Designing an antibody Fv against a polymerase nucleotidyl transferase domain

How does an antibody cover exposed hydrophobic side chains while satisfying the charges beside them? This site on a polymerase nucleotidyl transferase domain-containing protein poses that problem, with an aromatic helix face, an aliphatic patch and several aspartates.

Target sequence: MKYAQAHALLTEHKAFLAAHFGVTSLALFGSTARDTATDRSDVDILVDFDGPATSKRYFGVQFYLEDLFHCPVDLVTEKALRAELRPFIEKEAILV

Starting Fv: VH: EVQLVESGGGLVKPGGSLKLSCTASGFTFDDAALSWVRQTPEKRLEWVAFINDDSSYKYYPDTVKGRFTISRDNAENTLYLQMSSLKSEDTAIYYCARHLGRAFDYWGLGTTLTVSS VL: DIQMTQSPSSLSASLGGRVTITCKASQDIGHNVAWYQHKPGKGPRLLIHYTGTLLPGIPSRFSGSGSGRDYSFSISNLEPEDVATYYCLQVKRGYSFGAGTKLELK

The two are predicted to dock like this:
């Protein structure tokens, strides 16, 4: 998926994700953020929530975005990141 | 305290059917995605079914697709696995597991299925 | 399907020592690996997720690292309670476990 398409779709649906799943931030990272993704690439998304990342919230967002993008989504929560990995992912991440 | 308690295992002949149950306590069941994972006699762990919180998404590996059905009753805090057309390779300890993100953070003690002539 | 090749299949090490277990994925899994401890008669215990993030209450002598296809899990300062079988799990696409590593003390 191209960067411009992924960013536009996330921007359009951000309010829904906030209202229904408690999403407080979204960022693209990985090959989609670098605009080097192929048709077979996952869309890498960093997410944070206004409370615990329950299974309902996590899978709700993941399935919603996979249905929206028609491709696999690699959804990573802020709380799952190790301190050592965070600077490398945040360096390339593009907030939506 | 999170608890997951599996039951319903037993001895079944090839081609038979069996339904496993898992009762949950100590967390909000309606907020959890759940899976069944099995351990074979060779000590391999294999995921066998996924269900999300409201049953709108169910997934299976090809090895059990069409033979196994996962379901849940959120009013009874219970997860089920209906198994049919059982084969000797389905012999395993079956675990009920709760998801944390994609991983499984809490597991039961398991219930044993033996498929044998 | 993503295969996880775990090695070694068994380990024997001394109290206070260090062991390392590896898993190689058949494709890039983007840090989407978890590590489990399994003792007979119990359910598996999640130790580490997303390569190296410890679960609450897991001692810091457990650690994980890696990227791409290659991931490692280590236990330092081995204690008698660490006798178990350890498994990696990929969660990038579906769920695939490594074959397991049985850890024994000398």
């Amino acid at each position: 998926m191209k960067y411009a398409q992924a960013h536009a779709l996330l921007t359009e649906h951000k309010a829904f994700l906030a209202a229904h799943f408690g999403v407080t931030s979204l960022a693209l990272f990985g090959s989609t953020a670098r605009d080097t993704a192929t048709d077979r690439s996952d869309v890498d998304i960093l997410v944070d929530f206004d409370g615990p990342a329950t299974s309902k919230r996590y899978f709700g967002v993941q399935f919603y975005l996979e249905d929206l993008f028609h491709c696999p989504v690699d959804l990573v929560t802020e709380k799952a990141l190790r301190a050592e990995l965070r600077p490398f992912i945040e360096k390339e991440a593009i907030l939506v | 305290e999170v608890q997951l308690v599996e039951s319903g295992g037993g001895l079944v002949k090839p081609g038979g059917s069996l339904k496993l149950s898992c009762t949950a306590s100590g967390f909000t069941f309606d907020d959890a995605a759940l899976s069944w994972v099995r351990q074979t006699p060779e000590k391999r762990l294999e995921w066998v079914a996924f269900i999300n919180d409201d049953s709108s998404y169910k997934y299976y590996p090809d090895t059990v697709k069409g033979r196994f059905t996962i379901s849940r009753d959120n009013a009874e805090n219970t997860l089920y696995l209906q198994m049919s057309s059982l084969k000797s390779e389905d012999t395993a300890i079956y675990y009920c597991a709760r998801h944390l993100g994609r991983a499984f953070d809490y597991w039961g003690l398991g219930t044993t299925l033996t498929v044998s002539s | 399907d993503i295969q996880m090749t775990q090695s070694p299949s068994s380990l024997s090490a001394s109290l206070g020592g260090r062991v390392t277990i590896t898993c190689k994925a058949s494709q890039d899994i983007g840090h989407n690996v978890a590590w489990y401890q399994h003792k007979p008669g119990k359910g598996p215990r999640l130790l580490i997720h997303y390569t190296g993030t410890l679960l609450p209450g897991i001692p810091s002598r457990f650690s994980g690292s890696g990227s791409g296809r290659d991931y490692s899990f280590s236990i330092s300062n081995l204690e008698p309670e660490d006798v178990a079988t350890y498994y990696c799990l990929q969660v990038k696409r579906g769920y695939s476990f490594g074959a397991g590593t049985k850890l024994e003390l000398k």

Numbering runs sequentially along each chain, and binder residues are marked heavy or light. Every structure and binding outcome here comes from computational prediction rather than measurement. Each step modifies the working design, the best so far, and its replacements carry forward only where stated.

1. Q: Is heavy F50I with light G30A an improvement over the starting design? A: No, it is predicted to be a large setback. Heavy Phe50 rests against target Phe59 and Phe63, while light Gly30 only grazes target Asp74. The variant cannot be placed reliably. Lost aromatic packing is a plausible cause, but either replacement could be responsible.

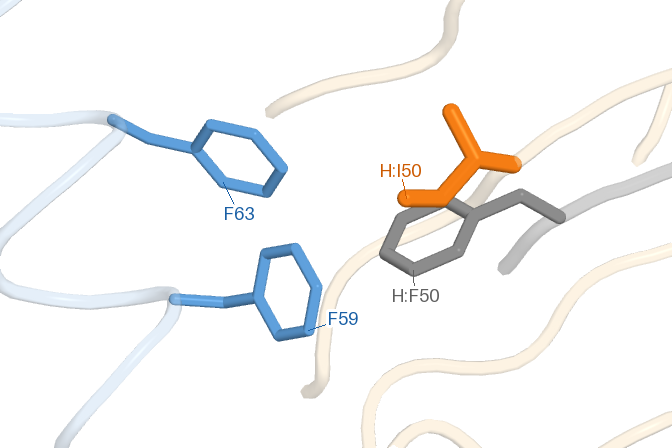
Heavy F50I beside target Phe59 and Phe63, with the old side chain gray, the new one orange and target residues blue. Only one of the repeated predictions is pictured each time, with dashes for its possible hydrogen bonds; the discussion ignores those that don't recur across predictions.

2. Q: Does heavy A32K with heavy G101P show enhanced affinity over the working design? A: No, predicted affinity is greatly diminished. Heavy Ala32 skims target Ser55, and heavy Gly101 skims target Tyr58 and Phe59. No dependable complex emerges afterward; perhaps lysine is too long, or proline distorts the loop.

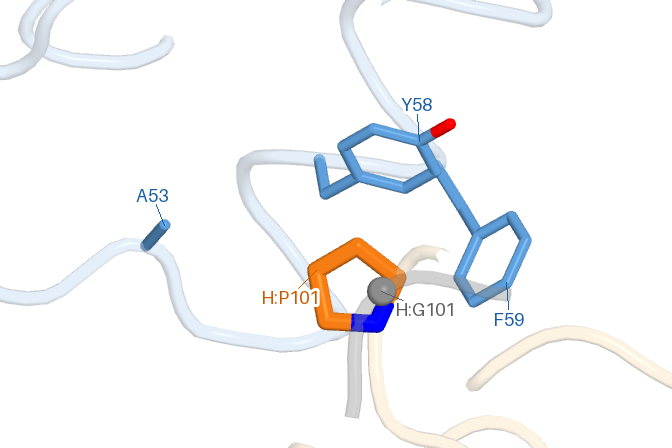
Heavy G101P with target Ala53, Tyr58 and Phe59.

3. Q: Could heavy Y59M weaken the interaction? A: Unlikely; it is predicted to strengthen it. Heavy Tyr59 lies against target Phe63, whereas the methionine has no consistent partner in this model. Elsewhere, heavy Asp31 gains packing with target Thr54, and heavy Arg102 with target Phe59. The local contacts do not explain the gain, though the heavy chain may settle more favorably. The replacement is kept.

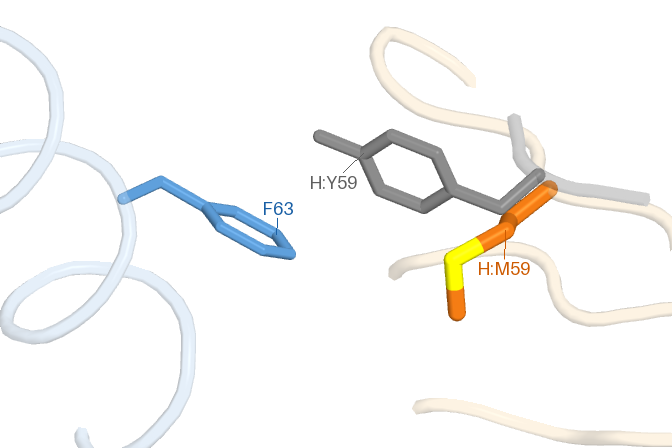
Heavy Y59M with target Phe63.

4. Q: Is heavy F50M with heavy Y57R deleterious to binding? A: No; it is computed to be advantageous. Heavy Met50 covers target Phe59 and Phe63 as the phenylalanine does. Heavy Arg57 preserves the tyrosine's contact with target Phe63 and adds a salt bridge to target Asp67. A long chain with a positive tip plausibly suits a ring beside an acid, although neither replacement is tested alone. Both carry forward.

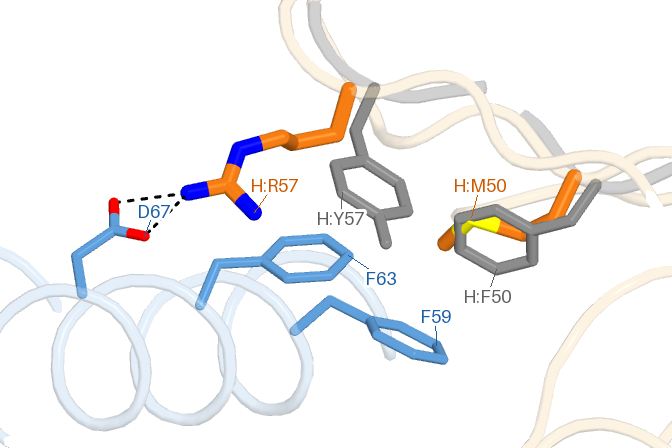
Heavy F50M and Y57R with target Phe59, Phe63 and Asp67.

5. Q: Would light N32L with light Y50K leave the Fv binding any differently? A: Yes, far more weakly, by prediction. Light Asn32 hydrogen-bonds to target Asp74, and light Tyr50 spreads across target Val76, Ala80, Leu81 and Leu85. The variant has no trustworthy placement. Both changes look mismatched: leucine cannot supply that hydrogen bond, and lysine brings charge to a greasy patch.

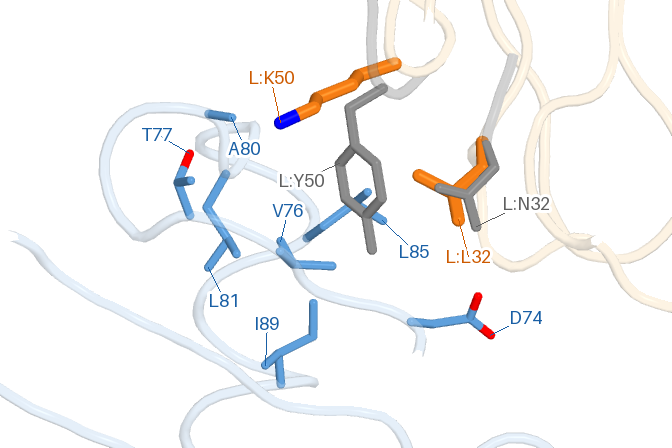
Light Y50K and N32L with target Asp74, Val76, Ala80, Leu81 and Leu85.

6. Q: Is heavy D30T with heavy D31H an improvement over the working design? A: No, predicted binding is worse. Heavy position 30 still only brushes target Lys56. Heavy His31, like the aspartate, meets target Thr54 and shares a backbone hydrogen bond with target Lys56. Light Gly64 even gains a backbone hydrogen bond to target Arg82, so the contacts leave the decline unexplained.

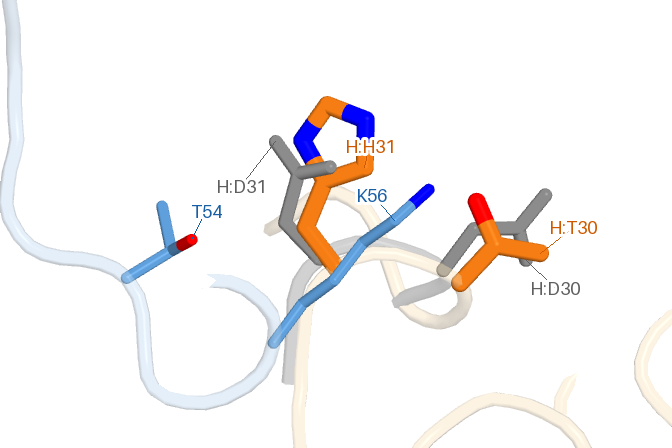
Heavy D31H and D30T with target Thr54 and Lys56.

7. Q: Does light N32K show enhanced affinity? A: No, computed affinity is diminished. The asparagine's hydrogen bond to target Asp74 gives way to packing and a salt bridge, and the lysine also hydrogen-bonds to target Tyr58 and the backbone of target Leu75. Extra contacts need not help: stripping water from a charge may cost more than they repay.

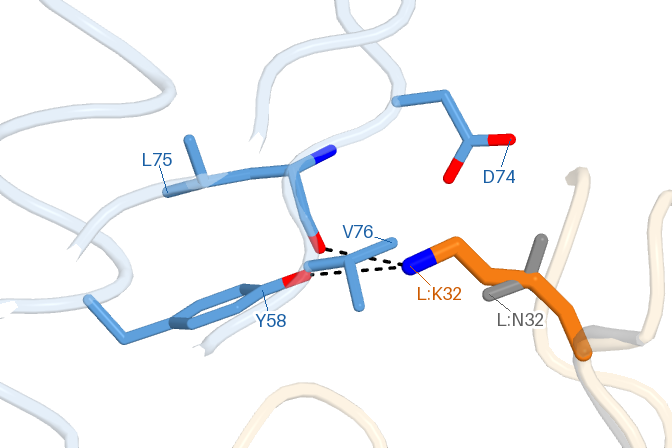
Light N32K with target Tyr58, Asp74, Leu75 and Val76.

8. Q: Could heavy R57Y with heavy R102K weaken the interaction? A: Yes, it is expected to weaken it greatly. Heavy Tyr57 still touches target Phe63 but forfeits the bridge to target Asp67. Heavy Arg102 hydrogen-bonds to target Tyr58 and Gln62 and lies against Tyr58 and Phe59; lysine retains only the Tyr58 packing, while pairing with target Asp74. That new bridge apparently cannot offset the combined losses.

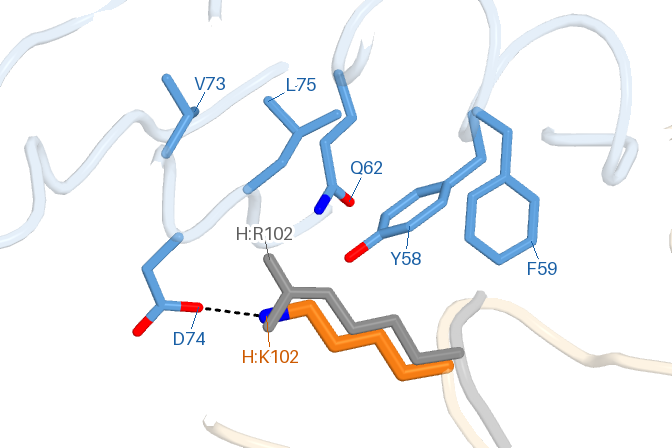
Heavy R102K with target Tyr58, Phe59, Gln62 and Asp74.

9. Q: Is heavy R102L with light N32Q deleterious? A: Yes, severely so in the prediction. Heavy Leu102 keeps the packing against target Tyr58 and Phe59 but lacks arginine's hydrogen bonds. Light Gln32 merely grazes target Asp74, where asparagine forms a hydrogen bond. Heavy-chain contacts with target Thr54 and Ser55 also disappear. Packing alone seems insufficient here.

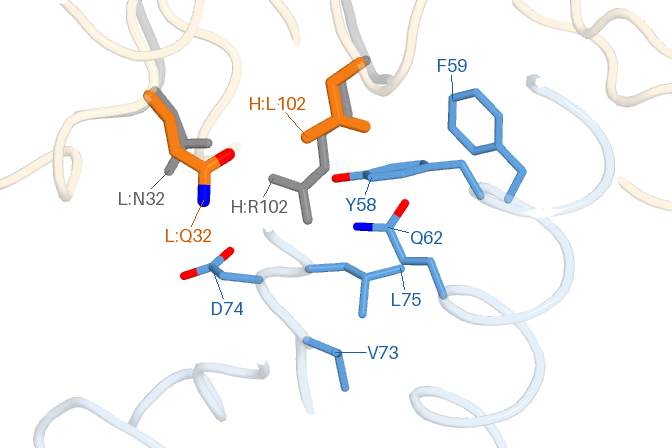
Heavy R102L and light N32Q with target Tyr58, Phe59, Gln62 and Asp74.

10. Q: Would heavy R57L with light N32R change how the Fv binds? A: Yes, it is predicted to bind far more weakly. No reliable complex results. Leucine cannot reproduce heavy Arg57's bridge to target Asp67, and arginine may be too large where light Asn32 meets target Asp74.

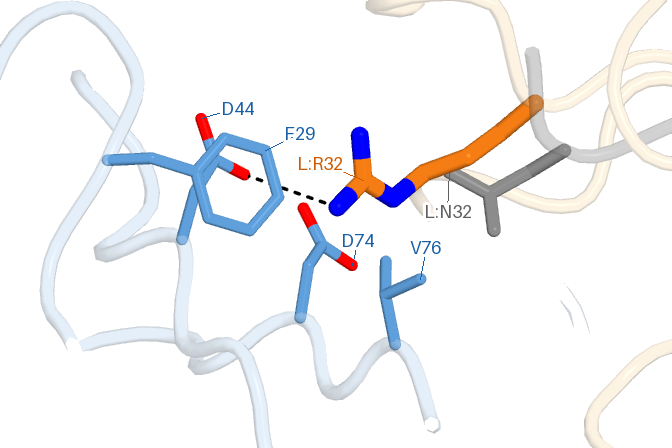
Light N32R with target Phe29, Asp44, Asp74 and Val76.

11. Q: Is heavy G101E an improvement over the working design? A: No, predicted binding is on par. Glycine hardly engages the target, while glutamate leans on target Tyr58 and Thr77 and hydrogen-bonds to the latter. Heavy His99, however, loses its backbone hydrogen bond to target Ser55. Gains and losses may cancel, and glycine stays.

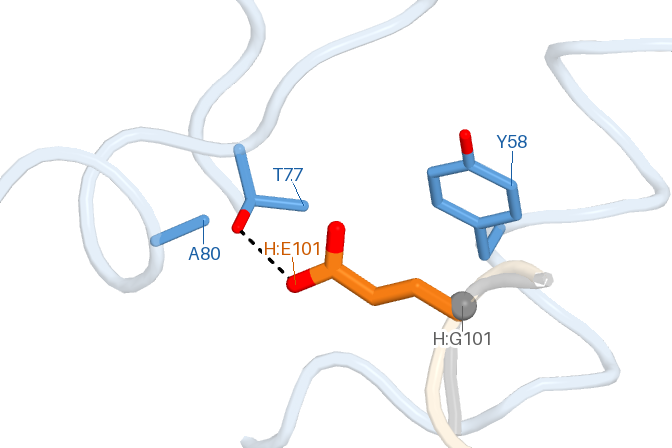
Heavy G101E with target Tyr58, Thr77 and Ala80.

12. Q: Does heavy R57I with heavy G101A show enhanced affinity? A: No, modelled affinity falls sharply. Heavy Ile57 keeps contact with target Phe63 but drops the bridge to target Asp67. Heavy Ala101 now presses on target Tyr58 and heavy Asp53 pairs with target Lys56, while contacts with target Thr54 and Ser55 lapse. The missing bridge, shifted loops or both could be responsible.

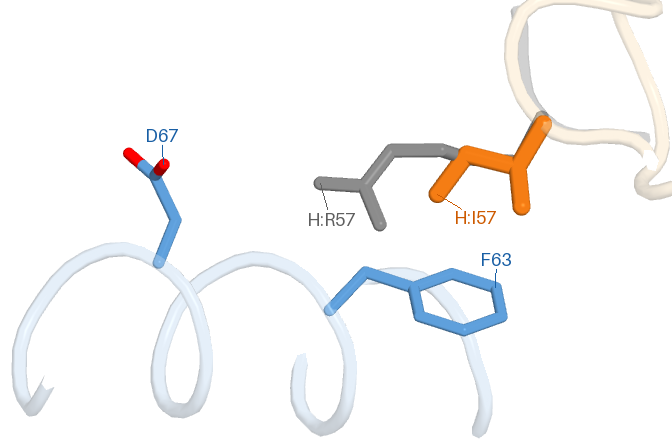
Heavy R57I with target Phe63 and Asp67.

13. Q: Could heavy M50F with light G30A weaken the interaction? A: Unlikely; the prediction is a stronger one. Restored heavy Phe50 covers target Phe59 and Phe63 just as methionine does, and light Ala30, like glycine, scarcely reaches target Asp74. These unchanged contacts do not reveal which replacement helps. Since the alanine is tolerated here, heavy F50I becomes the likelier culprit in step 1. Both replacements join the working design.

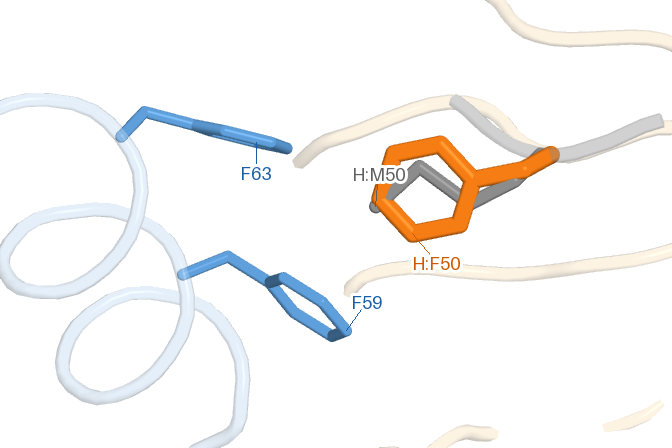
Heavy M50F with target Phe59 and Phe63.

14. Q: Is heavy R57W with light G52Y deleterious? A: Yes, it is computed to be highly deleterious. Heavy Trp57 meets target Phe63 without bridging to target Asp67. Light Tyr52 reaches target Arg82, Glu84 and Leu85, far more than glycine does. Yet light Tyr50 loses target Leu81, and heavy Met59, which by now touches target Phe63, loses that contact. The added bulk may displace its neighbors.

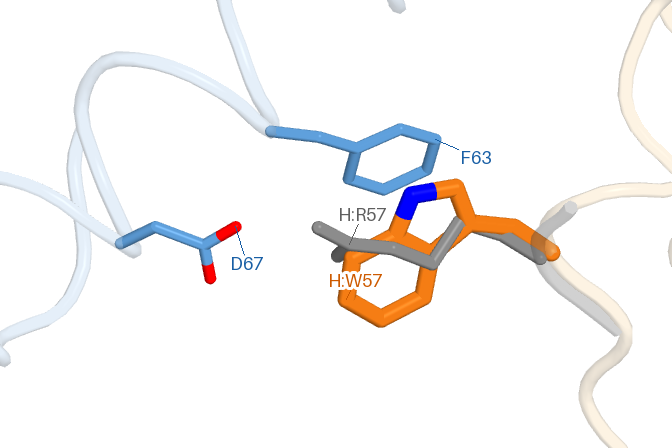
Heavy R57W with target Phe63 and Asp67.

15. Q: Would heavy A33Y leave the Fv binding any differently? A: Yes, much more weakly, as modelled. Heavy Ala33 sits against target Phe59 and hydrogen-bonds through its backbone to target Ser55. Tyrosine touches target Ser55, Lys56, Phe59 and Phe63 but loses that bond. Although heavy Asp53 gains a bridge to target Lys56, contacts with target Thr54 and Leu81 vanish, suggesting that the ring wedges the interface out of position.

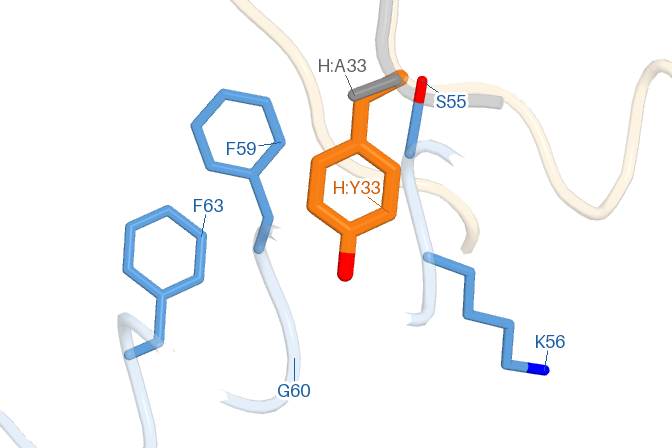
Heavy A33Y with target Ser55, Lys56, Phe59 and Phe63.

16. Q: Is heavy R57Y with light G52A an improvement? A: No, predicted binding is far worse. Light Ala52 turns a glancing contact with target Arg82 into packing. Heavy Tyr57 stays on target Phe63, but the bridge to target Asp67 goes, as does heavy Met59's contact with Phe63. Losing the arginine is again a suspect, though not an isolated one.

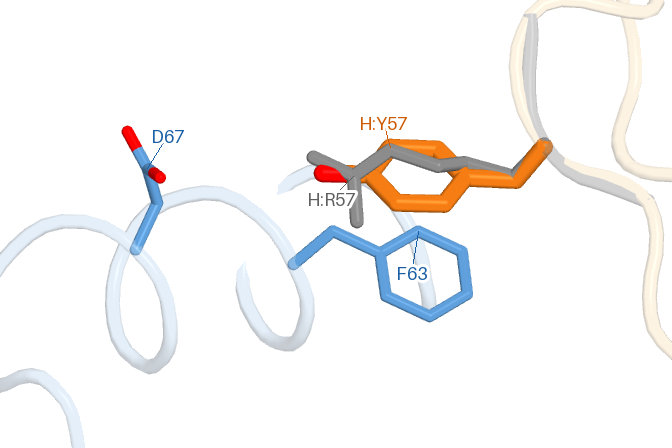
Heavy R57Y with target Phe63 and Asp67.

17. Q: Does heavy R57I with light Y50R show enhanced affinity? A: No, expected affinity is much diminished. The variant finds no convincing orientation. Isoleucine cannot pair with target Asp67 as heavy Arg57 does, and arginine probably suits the nonpolar patch beneath light Tyr50 poorly.

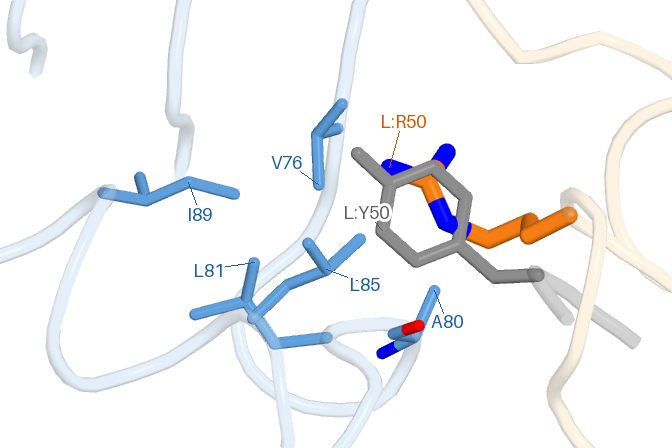
Light Y50R with target Val76, Ala80, Leu81, Leu85 and Ile89.

18. Q: Could heavy A32V weaken the interaction? A: Unlikely; it is predicted to stay similar. Alanine brushes target Ser55, and valine only adds a faint touch of target Lys56. Heavy Arg102 exchanges a salt bridge with target Asp74 for a hydrogen bond to the backbone of target Val73, seemingly an even trade. Alanine stays.

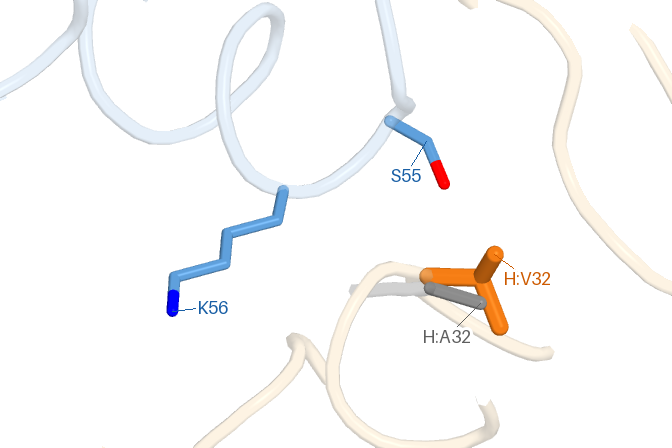
Heavy A32V with target Ser55 and Lys56.

The best design comes from step 13 and is predicted to bind far better than the start, with a confidently modelled interface. It carries heavy Y57R, heavy Y59M and light G30A, with heavy position 50 back at phenylalanine.

Final Fv: VH: EVQLVESGGGLVKPGGSLKLSCTASGFTFDDAALSWVRQTPEKRLEWVAFINDDSSRKMYPDTVKGRFTISRDNAENTLYLQMSSLKSEDTAIYYCARHLGRAFDYWGLGTTLTVSS VL: DIQMTQSPSSLSASLGGRVTITCKASQDIAHNVAWYQHKPGKGPRLLIHYTGTLLPGIPSRFSGSGSGRDYSFSISNLEPEDVATYYCLQVKRGYSFGAGTKLELK

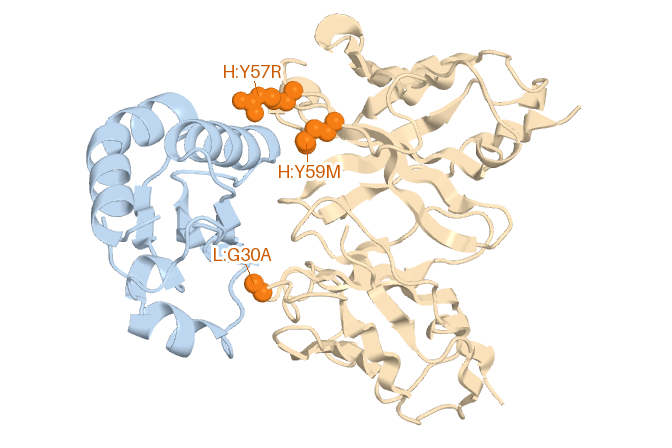
The final complex, with the target pale blue, the binder pale orange and side chains that differ from the start as orange spheres.

What does this target want? Over target Phe59 and Phe63, the predictions favor phenylalanine at heavy 50, where methionine also serves, methionine over tyrosine at heavy 59, and a small alanine at heavy 33. They favor designs with arginine at heavy 57, spanning target Phe63 and Asp67, and at heavy 102, combining packing with polar bonds around target Tyr58. The evidence for both arginines comes from paired replacements.

On the light chain, the favored designs keep Tyr50 on the patch around target Leu81 and Leu85, and a short, neutral Asn32 at target Asp74. Light Lys92 and Arg93, never varied, form salt bridges with target Asp42.

The predictions argue against a bulky ring at heavy 33 and lysine at light 32. With less certainty, they also discourage other replacements of light Asn32, positive charge at light 50, isoleucine at heavy 50 and giving up either of those heavy-chain arginines.